Tuning a minibinder against a Clostridium DUF669 protein

A glutamine sits at the end of a loop on the target, a DUF669 domain-containing protein from Clostridium, with a tyrosine, an isoleucine and leucines nearby. This part of the site therefore offers both hydrogen bonds and hydrophobic surface, while strands and other loops supply the rest.

The target sequence is: MAVKKVSHIIRPQVTSRIVDENQVIQLEEIQPKFGNGTERAIILGFEATTPATSKGRFVKRAKVTFAIGEYQLNQNFLLINYPGQLIYQLFMAVVGRTNNVTIDELLNKEVGLELKNVTTDKGIYTNVTRIFNVSELQEQEEDSHEETAEE

The starting design, a helical minibinder of 69 residues, is: SEYVRTLEDLERLFERFKRGELTKDEVVRILREAGVADAEDYVNFLDGNEASDEETRFIAELALEEIRQ

Backbone model:
């Protein structure tokens, strides 16, 4: 008796790759690392970066690394002593002055950051919009207990 | 939305901001899309009605340098 090998290959890949027609296809959601709003941060690093020049003027730049919880945020700074600049706000928030500030005075210090996510075609970017002394965070917590804003 | 790649694009963008035709958030978004990581600082420098033509060009050159990195 000849045993006929069933060589009619059932197209197994169709059934083997489809487990269940009702199976939900799960997609990963892309989420920003940070929300909008205020955060408490620690200054981990301050690195000079390549300055920019134009017609006999130049501005130094730096990258500051902040620790926010378990994440890090890198922020580039223009080293211009002008009110409104983030570097000005950083120096005032940590040291209370903008002259003769050293890197040692900044490292491992706490600051408050205000963060805003910007959605672009290339992704979600977290911007630092304001930098302030951590006492403002402490005052916010204490004010919620005191209540009544005399102001 | 708007796309900036050249010094002229940036100067035009910043002049529109200085004239009040664009909000700070709009300019920051356009700069971030172009690859300017420090967009907030650049816009803050221009804000306040005192940026001269020379200062505006200088900031545009800084932004352009970031775009081309």
């Amino acid at each position: 008796m000849a045993v006929k090998k069933v060589s009619h290959i059932i197209r197994p890949q169709v059934t083997s790759r489809i487990v269940d027609e009702n199976q939900v296809i799960q997609l990963e959601e892309i989420q920003p690392k940070f929300g909008n709003g205020t955060e408490r941060a620690i200054i981990l690093g301050f690195e000079a970066t390549t300055p920019a020049t134009s017609k006999g003027r130049f501005v130094k730049r730096a990258k500051v690394t902040f620790a926010i919880g378990e994440y890090q945020l890198n922020q580039n700074f223009l080293l211009i002593n002008y009110p409104g600049q983030l570097i000005y706000q950083l120096f005032m928030a940590v040291v209370g002055r903008t002259n003769n500030v050293t890197i040692d005075e900044l490292l491992n210090k706490e600051v408050g950051l205000e963060l805003k996510n910007v959605t672009t075609d290339k992704g979600i970017y977290t911007n630092v919009t304001r930098i302030f002394n951590v006492s403002e965070l402490q005052e916010q917590e204490e004010d919620s207990h005191e209540e009544t804003a005399e102001e | 939305s708007e796309y900036v790649r050249t010094l002229e694009d940036l100067e035009r963008l910043f002049e529109r901001f200085k004239r009040g035709e664009l909000t700070k958030d709009e300019v920051v978004r356009i700069l971030r899309e172009a690859g300017v990581a420090d967009a907030e600082d650049y816009v803050n420098f221009l804000d306040g009605n005192e940026a001269s033509d020379e200062e505006t060009r200088f900031i545009a050159e800084l932004a352009l340098e970031e775009i081309r990195q």

Every structure and binding outcome here comes from computation, and none from experiment.

The first candidate carries Glu40Ile, in binder helix 3, and the modelled interaction gets stronger. The glutamate rests against target Thr129, whereas isoleucine meets target Leu86 and Asn127. A hydrophobic side chain probably suits the space beside a leucine better than a charge does. Binder Leu62 loses touch with target Val59, but the mutation is kept.

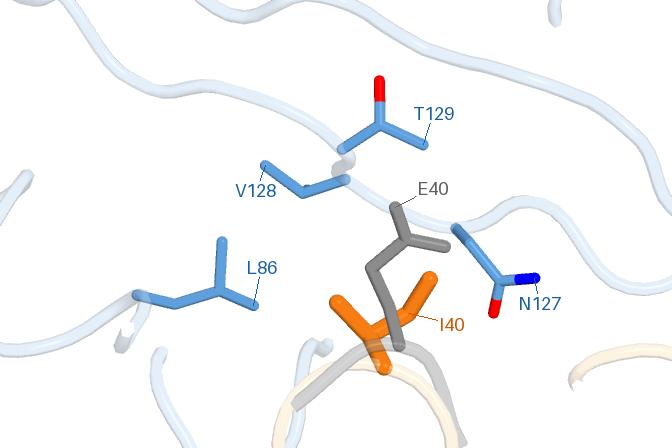
Glu40Ile, with the old side chain in gray, the new one in orange, and target Leu86, Asn127, Val128 and Thr129 in blue. In every panel, a dashed line is a polar contact in that particular model; only those that persist from model to model count as bonds in the text.

Asp25Glu/Ala34Thr/Asp41Glu alters helices 2 and 3, and predicted binding is greatly reduced. Beforehand, binder Asp25 forms a salt bridge with target Lys116, Ala34 grazes target Lys122, and Asp41 hydrogen-bonds to the target backbone at Leu78 and Leu86. The mutant cannot be placed reliably on the target, so its contacts are unknown. Lengthening Asp41 may spoil its backbone bonds, though any of the mutations could be responsible. All are dropped.

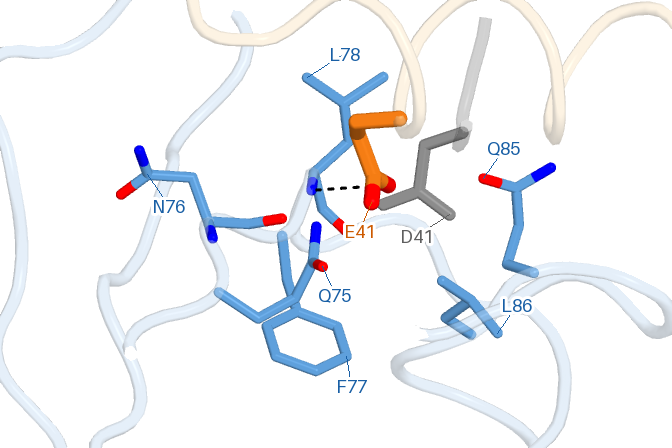
Asp41Glu among target Asn76, Leu78, Gln85 and Leu86.

Ala63Ile, in helix 4, is predicted to be highly advantageous. Neither side chain makes lasting contact with the target. Elsewhere, binder Asp41 and the Phe45 backbone gain hydrogen bonds to target Gln85, and binder Arg57 no longer sits near the like-charged target Lys55. Other contacts go, including the bond from binder Asn44 to target Gly84. The larger residue may adjust how the helices settle, but no direct contact explains the gain. Ile63 joins Ile40 in the best design so far.

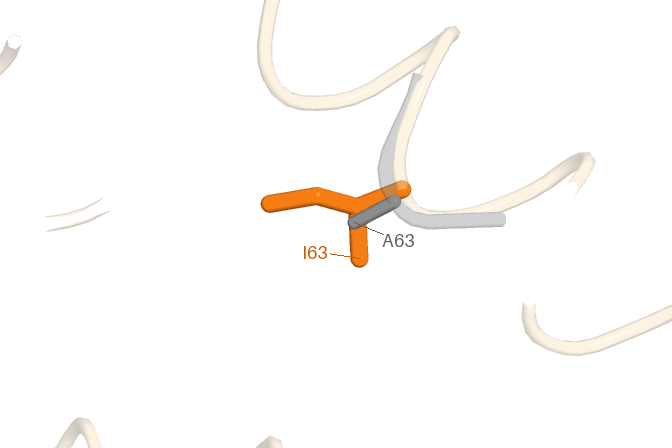
Ala63Ile, with no target residue near enough to draw.

With Ala60Leu, also in helix 4, predicted binding is essentially unchanged. This position stays clear of the target with either residue. Binder Glu55 gains a hydrogen bond to target Tyr82 and binder Arg32 leaves target Thr120, among other shifts that bring no clear benefit. The candidate is set aside.

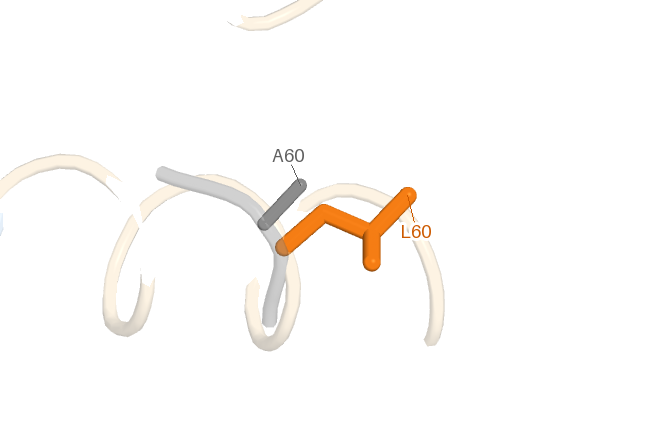
Ala60Leu, with no target residue within drawing range.

Next is Asn44Ile in helix 3, and the modelled interaction gets much weaker. Asparagine only brushes target Gly84, Gln85 and Leu86, while isoleucine presses against the latter two. Closer contact need not help: a branched hydrophobic group may crowd this loop or cover backbone groups that need polar partners. Asn44 stays.

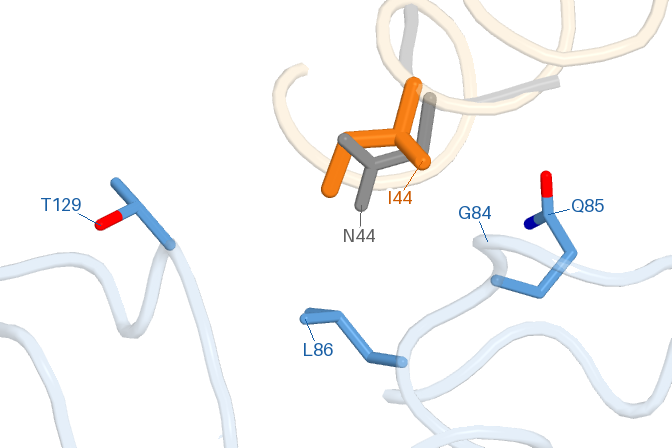
Asn44Ile beside target Gly84, Gln85, Leu86 and Thr129.

Phe45Leu, one residue along, is predicted to be severely damaging. Leucine still reaches target Ile80, Tyr82 and Gln85, as the ring does, but both its backbone and binder Asp41 lose a hydrogen bond to Gln85. The broad, flat ring may hold the loop in position for those bonds. The mutation is discarded.

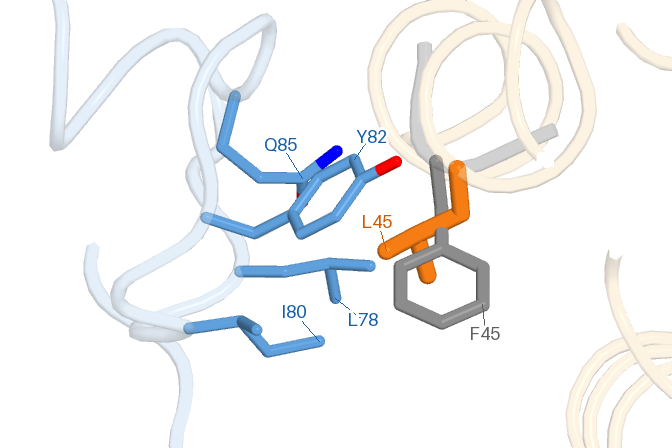
Phe45Leu with target Leu78, Ile80, Tyr82 and Gln85.

Phe45Ile also reduces predicted binding sharply. Isoleucine touches only target Gln85, giving up Ile80, Tyr82 and the backbone hydrogen bond. Together with the leucine result, this suggests that hydrophobicity cannot replace the ring's size and shape, and Phe45 is retained.

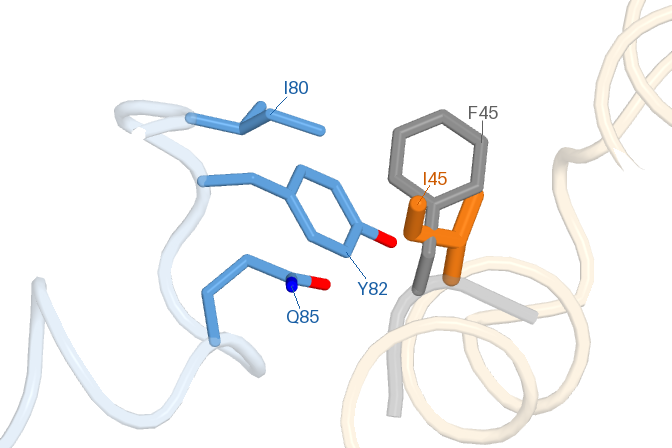
Phe45Ile facing target Ile80, Tyr82 and Gln85.

With Arg32Gln/Gly48Asn/Ala60Leu, predicted binding is improved. In helix 2, Arg32 lies against target Thr120 and Tyr125; glutamine keeps the tyrosine contact and hydrogen-bonds to target Asn127. In the loop after helix 3, Asn48 reaches target Tyr82, where glycine has no stable contact. Leu60 remains off the interface, and binder Glu54 gains a salt bridge to target Arg57. Since Ala60Leu alone is neutral, the new amides are plausible contributors, but neither is tested separately. All three mutations go forward.

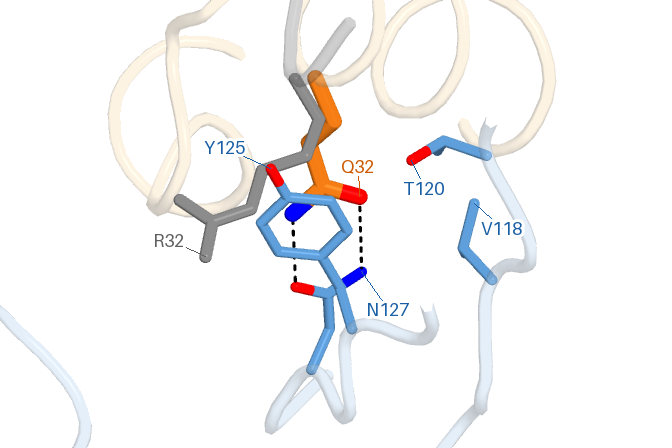
Arg32Gln near target Val118, Thr120, Tyr125 and Asn127.

Val28Met/Asp38Gln/Glu65Phe makes the modelled interaction weaker. Met28 in helix 2 settles against target Asn127, which valine only skims. Loop residue 38 still touches target Asn76 but loses its hydrogen bond there. In helix 4, residue 65 trades target Ser54 for Ala52 and Thr53, and binder Glu61 loses its salt bridge to target Arg57. The polar losses may outweigh the added packing, although the effects cannot be separated. None of the mutations is kept.

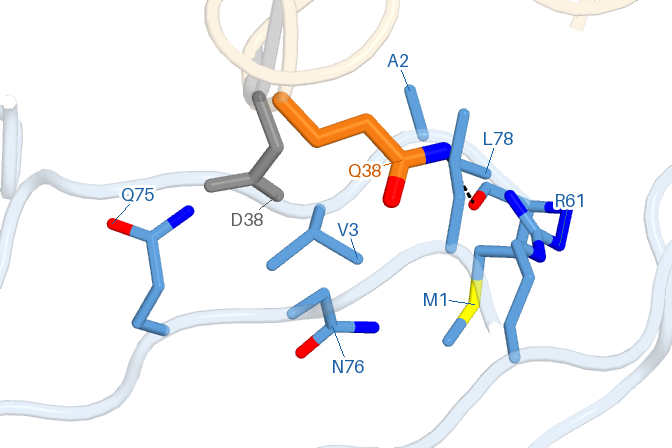
Asp38Gln with nearby target residues, including Arg61, Gln75, Asn76 and Leu78.

Glu61Lys, in helix 4, is predicted to be tolerated. Glutamate forms salt bridges with target Lys55 and Arg57, while lysine merely grazes target Ser54. Those bridges apparently add little, as is common for charge pairs exposed to water. The best design so far keeps Glu61.

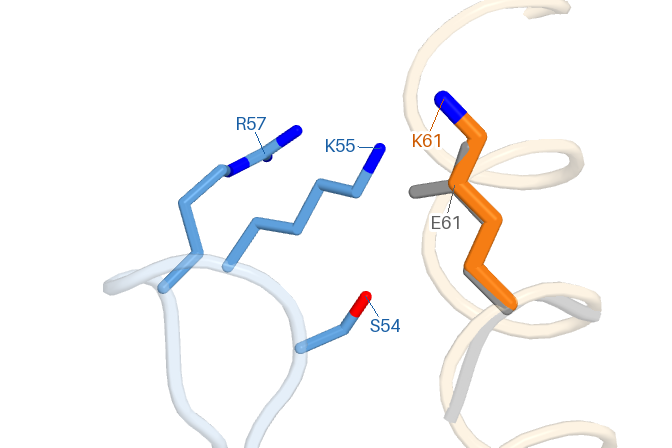
Glu61Lys alongside target Ser54, Lys55 and Arg57.

Glu33Lys, in helix 2, leaves predicted binding about the same. Glutamate contacts target Thr120 and bonds to the backbone of target Asp121, close to that residue's negative charge. Lysine lies against Asp121 and uses its own backbone to bond to target Lys122. Relief of repulsion may offset the lost contacts. It is not adopted.

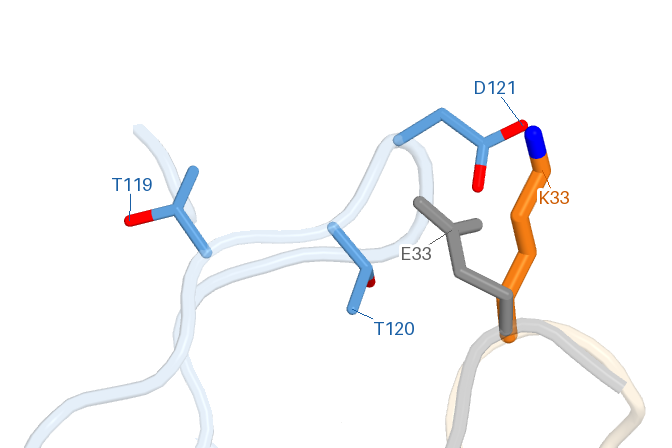
Glu33Lys next to target Thr119, Thr120 and Asp121.

Phe45Ile, now made on the design with Gln32, Asn48 and Leu60, is predicted to be damaging. Again it loses target Ile80 and Tyr82 and the backbone bond to Gln85, and binder Asp38 also leaves target Asn76. The penalty is smaller than before, but the ring is preferred in both settings and stays.

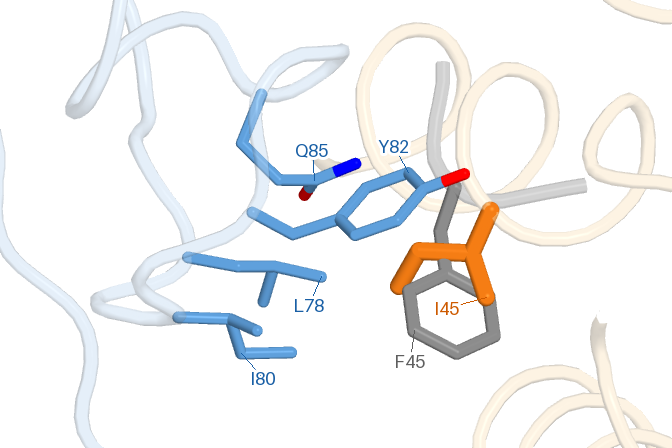
Phe45Ile amid target Leu78, Ile80, Tyr82 and Gln85.

For Glu33Asn, the modelled interaction holds steady. Asparagine keeps the contacts with target Thr120 and the Asp121 backbone, removes the like-charge pairing and adds a hydrogen bond to Asp121. Binder Glu61, meanwhile, loses its bridge to target Arg57. With negative, positive and neutral residues faring alike, charge at position 33 seems unimportant. Glu33 remains.

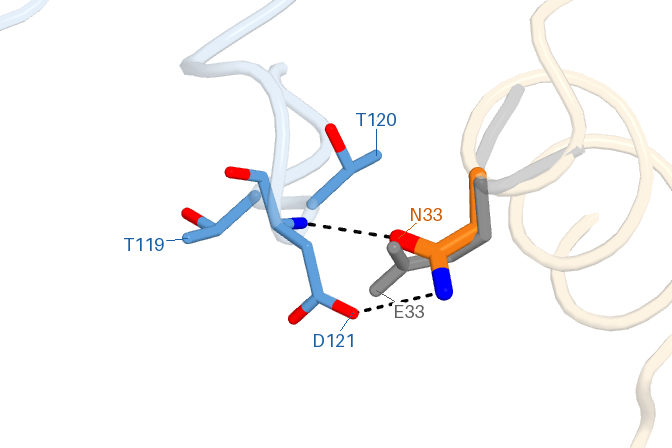
Glu33Asn with target Thr119, Thr120 and Asp121.

Glu61Trp has no clear effect on predicted binding. The indole leans on target Lys55, as glutamate does, but cannot form the salt bridges. There appears to be room for bulk here without any reward for it, and the mutation is left out.

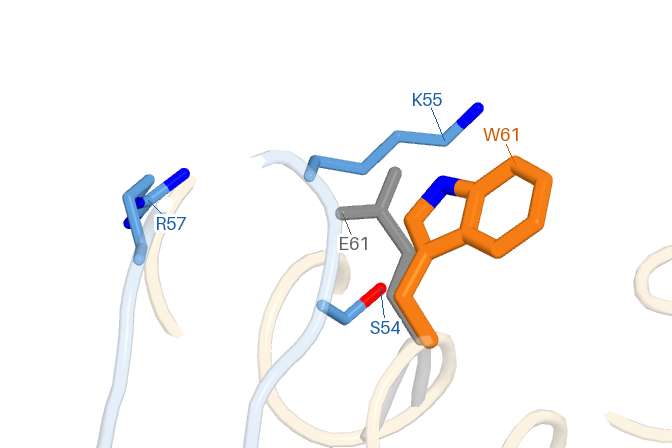
Glu61Trp near target Ser54, Lys55 and Arg57.

Glu61Tyr is likewise predicted to be tolerated. Tyrosine keeps the packing against target Lys55 and gives up the bridges, again suggesting that they are dispensable. The best design so far is unchanged.

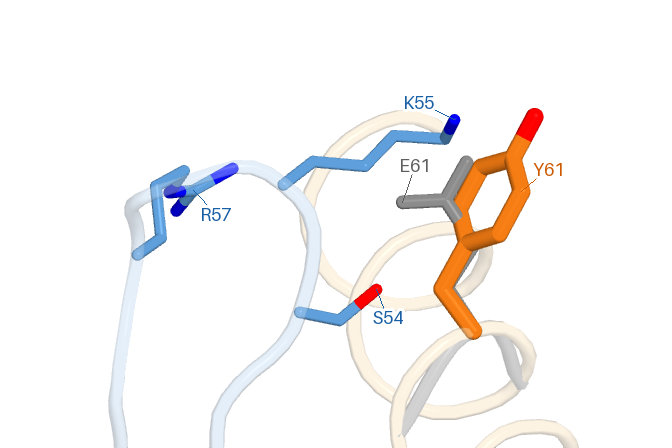
Glu61Tyr beside target Ser54, Lys55 and Arg57.

With Asp38Glu/Asp41Trp/Leu62Ile, the modelled interaction gets far weaker. Glu38 touches target Asn76 without the aspartate's hydrogen bond. Trp41 spreads over target Gln75, Asn76, Phe77 and Leu86, losing the bonds to Leu78, Gln85 and Leu86. In helix 4, Leu62 covers target Ala52, Thr53, Ser54 and Val59, whereas isoleucine reaches only Ala52. Losing a compact carboxylate that pairs with backbone NH groups is a likely cause, but the other mutations may share the blame. The candidate is rejected.

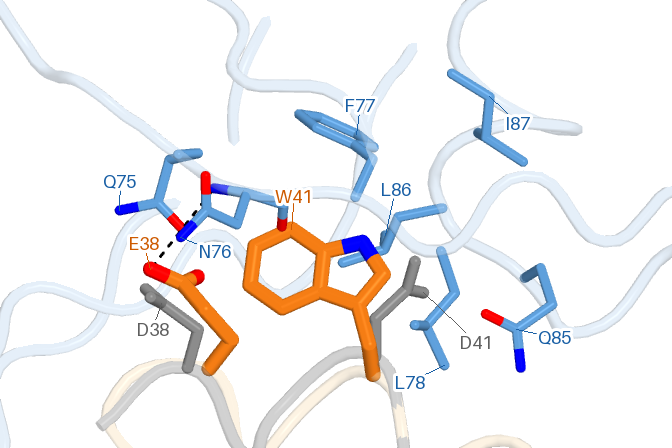
Asp41Trp and Asp38Glu with target residues including Gln75, Asn76, Phe77, Leu78 and Leu86.

The best design overall carries Arg32Gln/Glu40Ile/Gly48Asn/Ala60Leu/Ala63Ile, and its predicted binding is greatly improved over the start, with a confidently modelled interface.

Its sequence is: SEYVRTLEDLERLFERFKRGELTKDEVVRILQEAGVADAIDYVNFLDNNEASDEETRFILELILEEIRQ

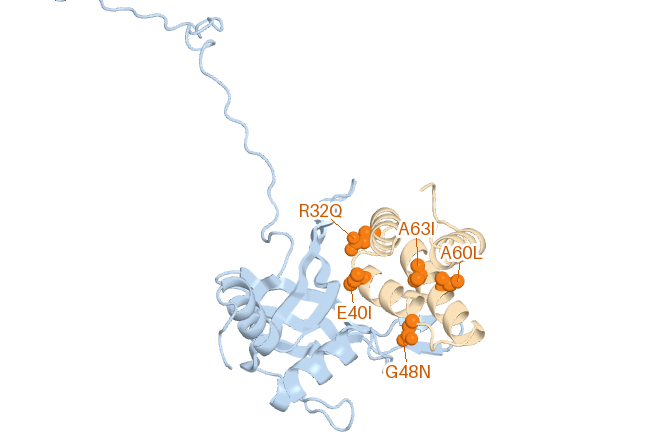
The final complex, with the target in pale blue, the binder in pale orange and side chains that differ from the start as orange spheres.

For this target, the predictions favor a binder whose helix 3 fits closely against the target stretch from Leu78 to Leu86. The clearest preferences are phenylalanine at binder position 45, against target Ile80, Tyr82 and Gln85, a hydrophobic isoleucine at 40, and polar asparagine over isoleucine at 44. A short aspartate at 41, bonding to the target backbone, also looks important, though it is only ever changed in combination.

Around that core, the predictions favor Ile63, apparently for an indirect role, and Gln32 and Asn48 as part of a set with Leu60. Binder positions 33 and 61 accept varied side chains without predicted gain. The changes to avoid are aliphatic replacements for Phe45, a branched hydrophobic residue at 44 and, less certainly, longer side chains at 38 and 41.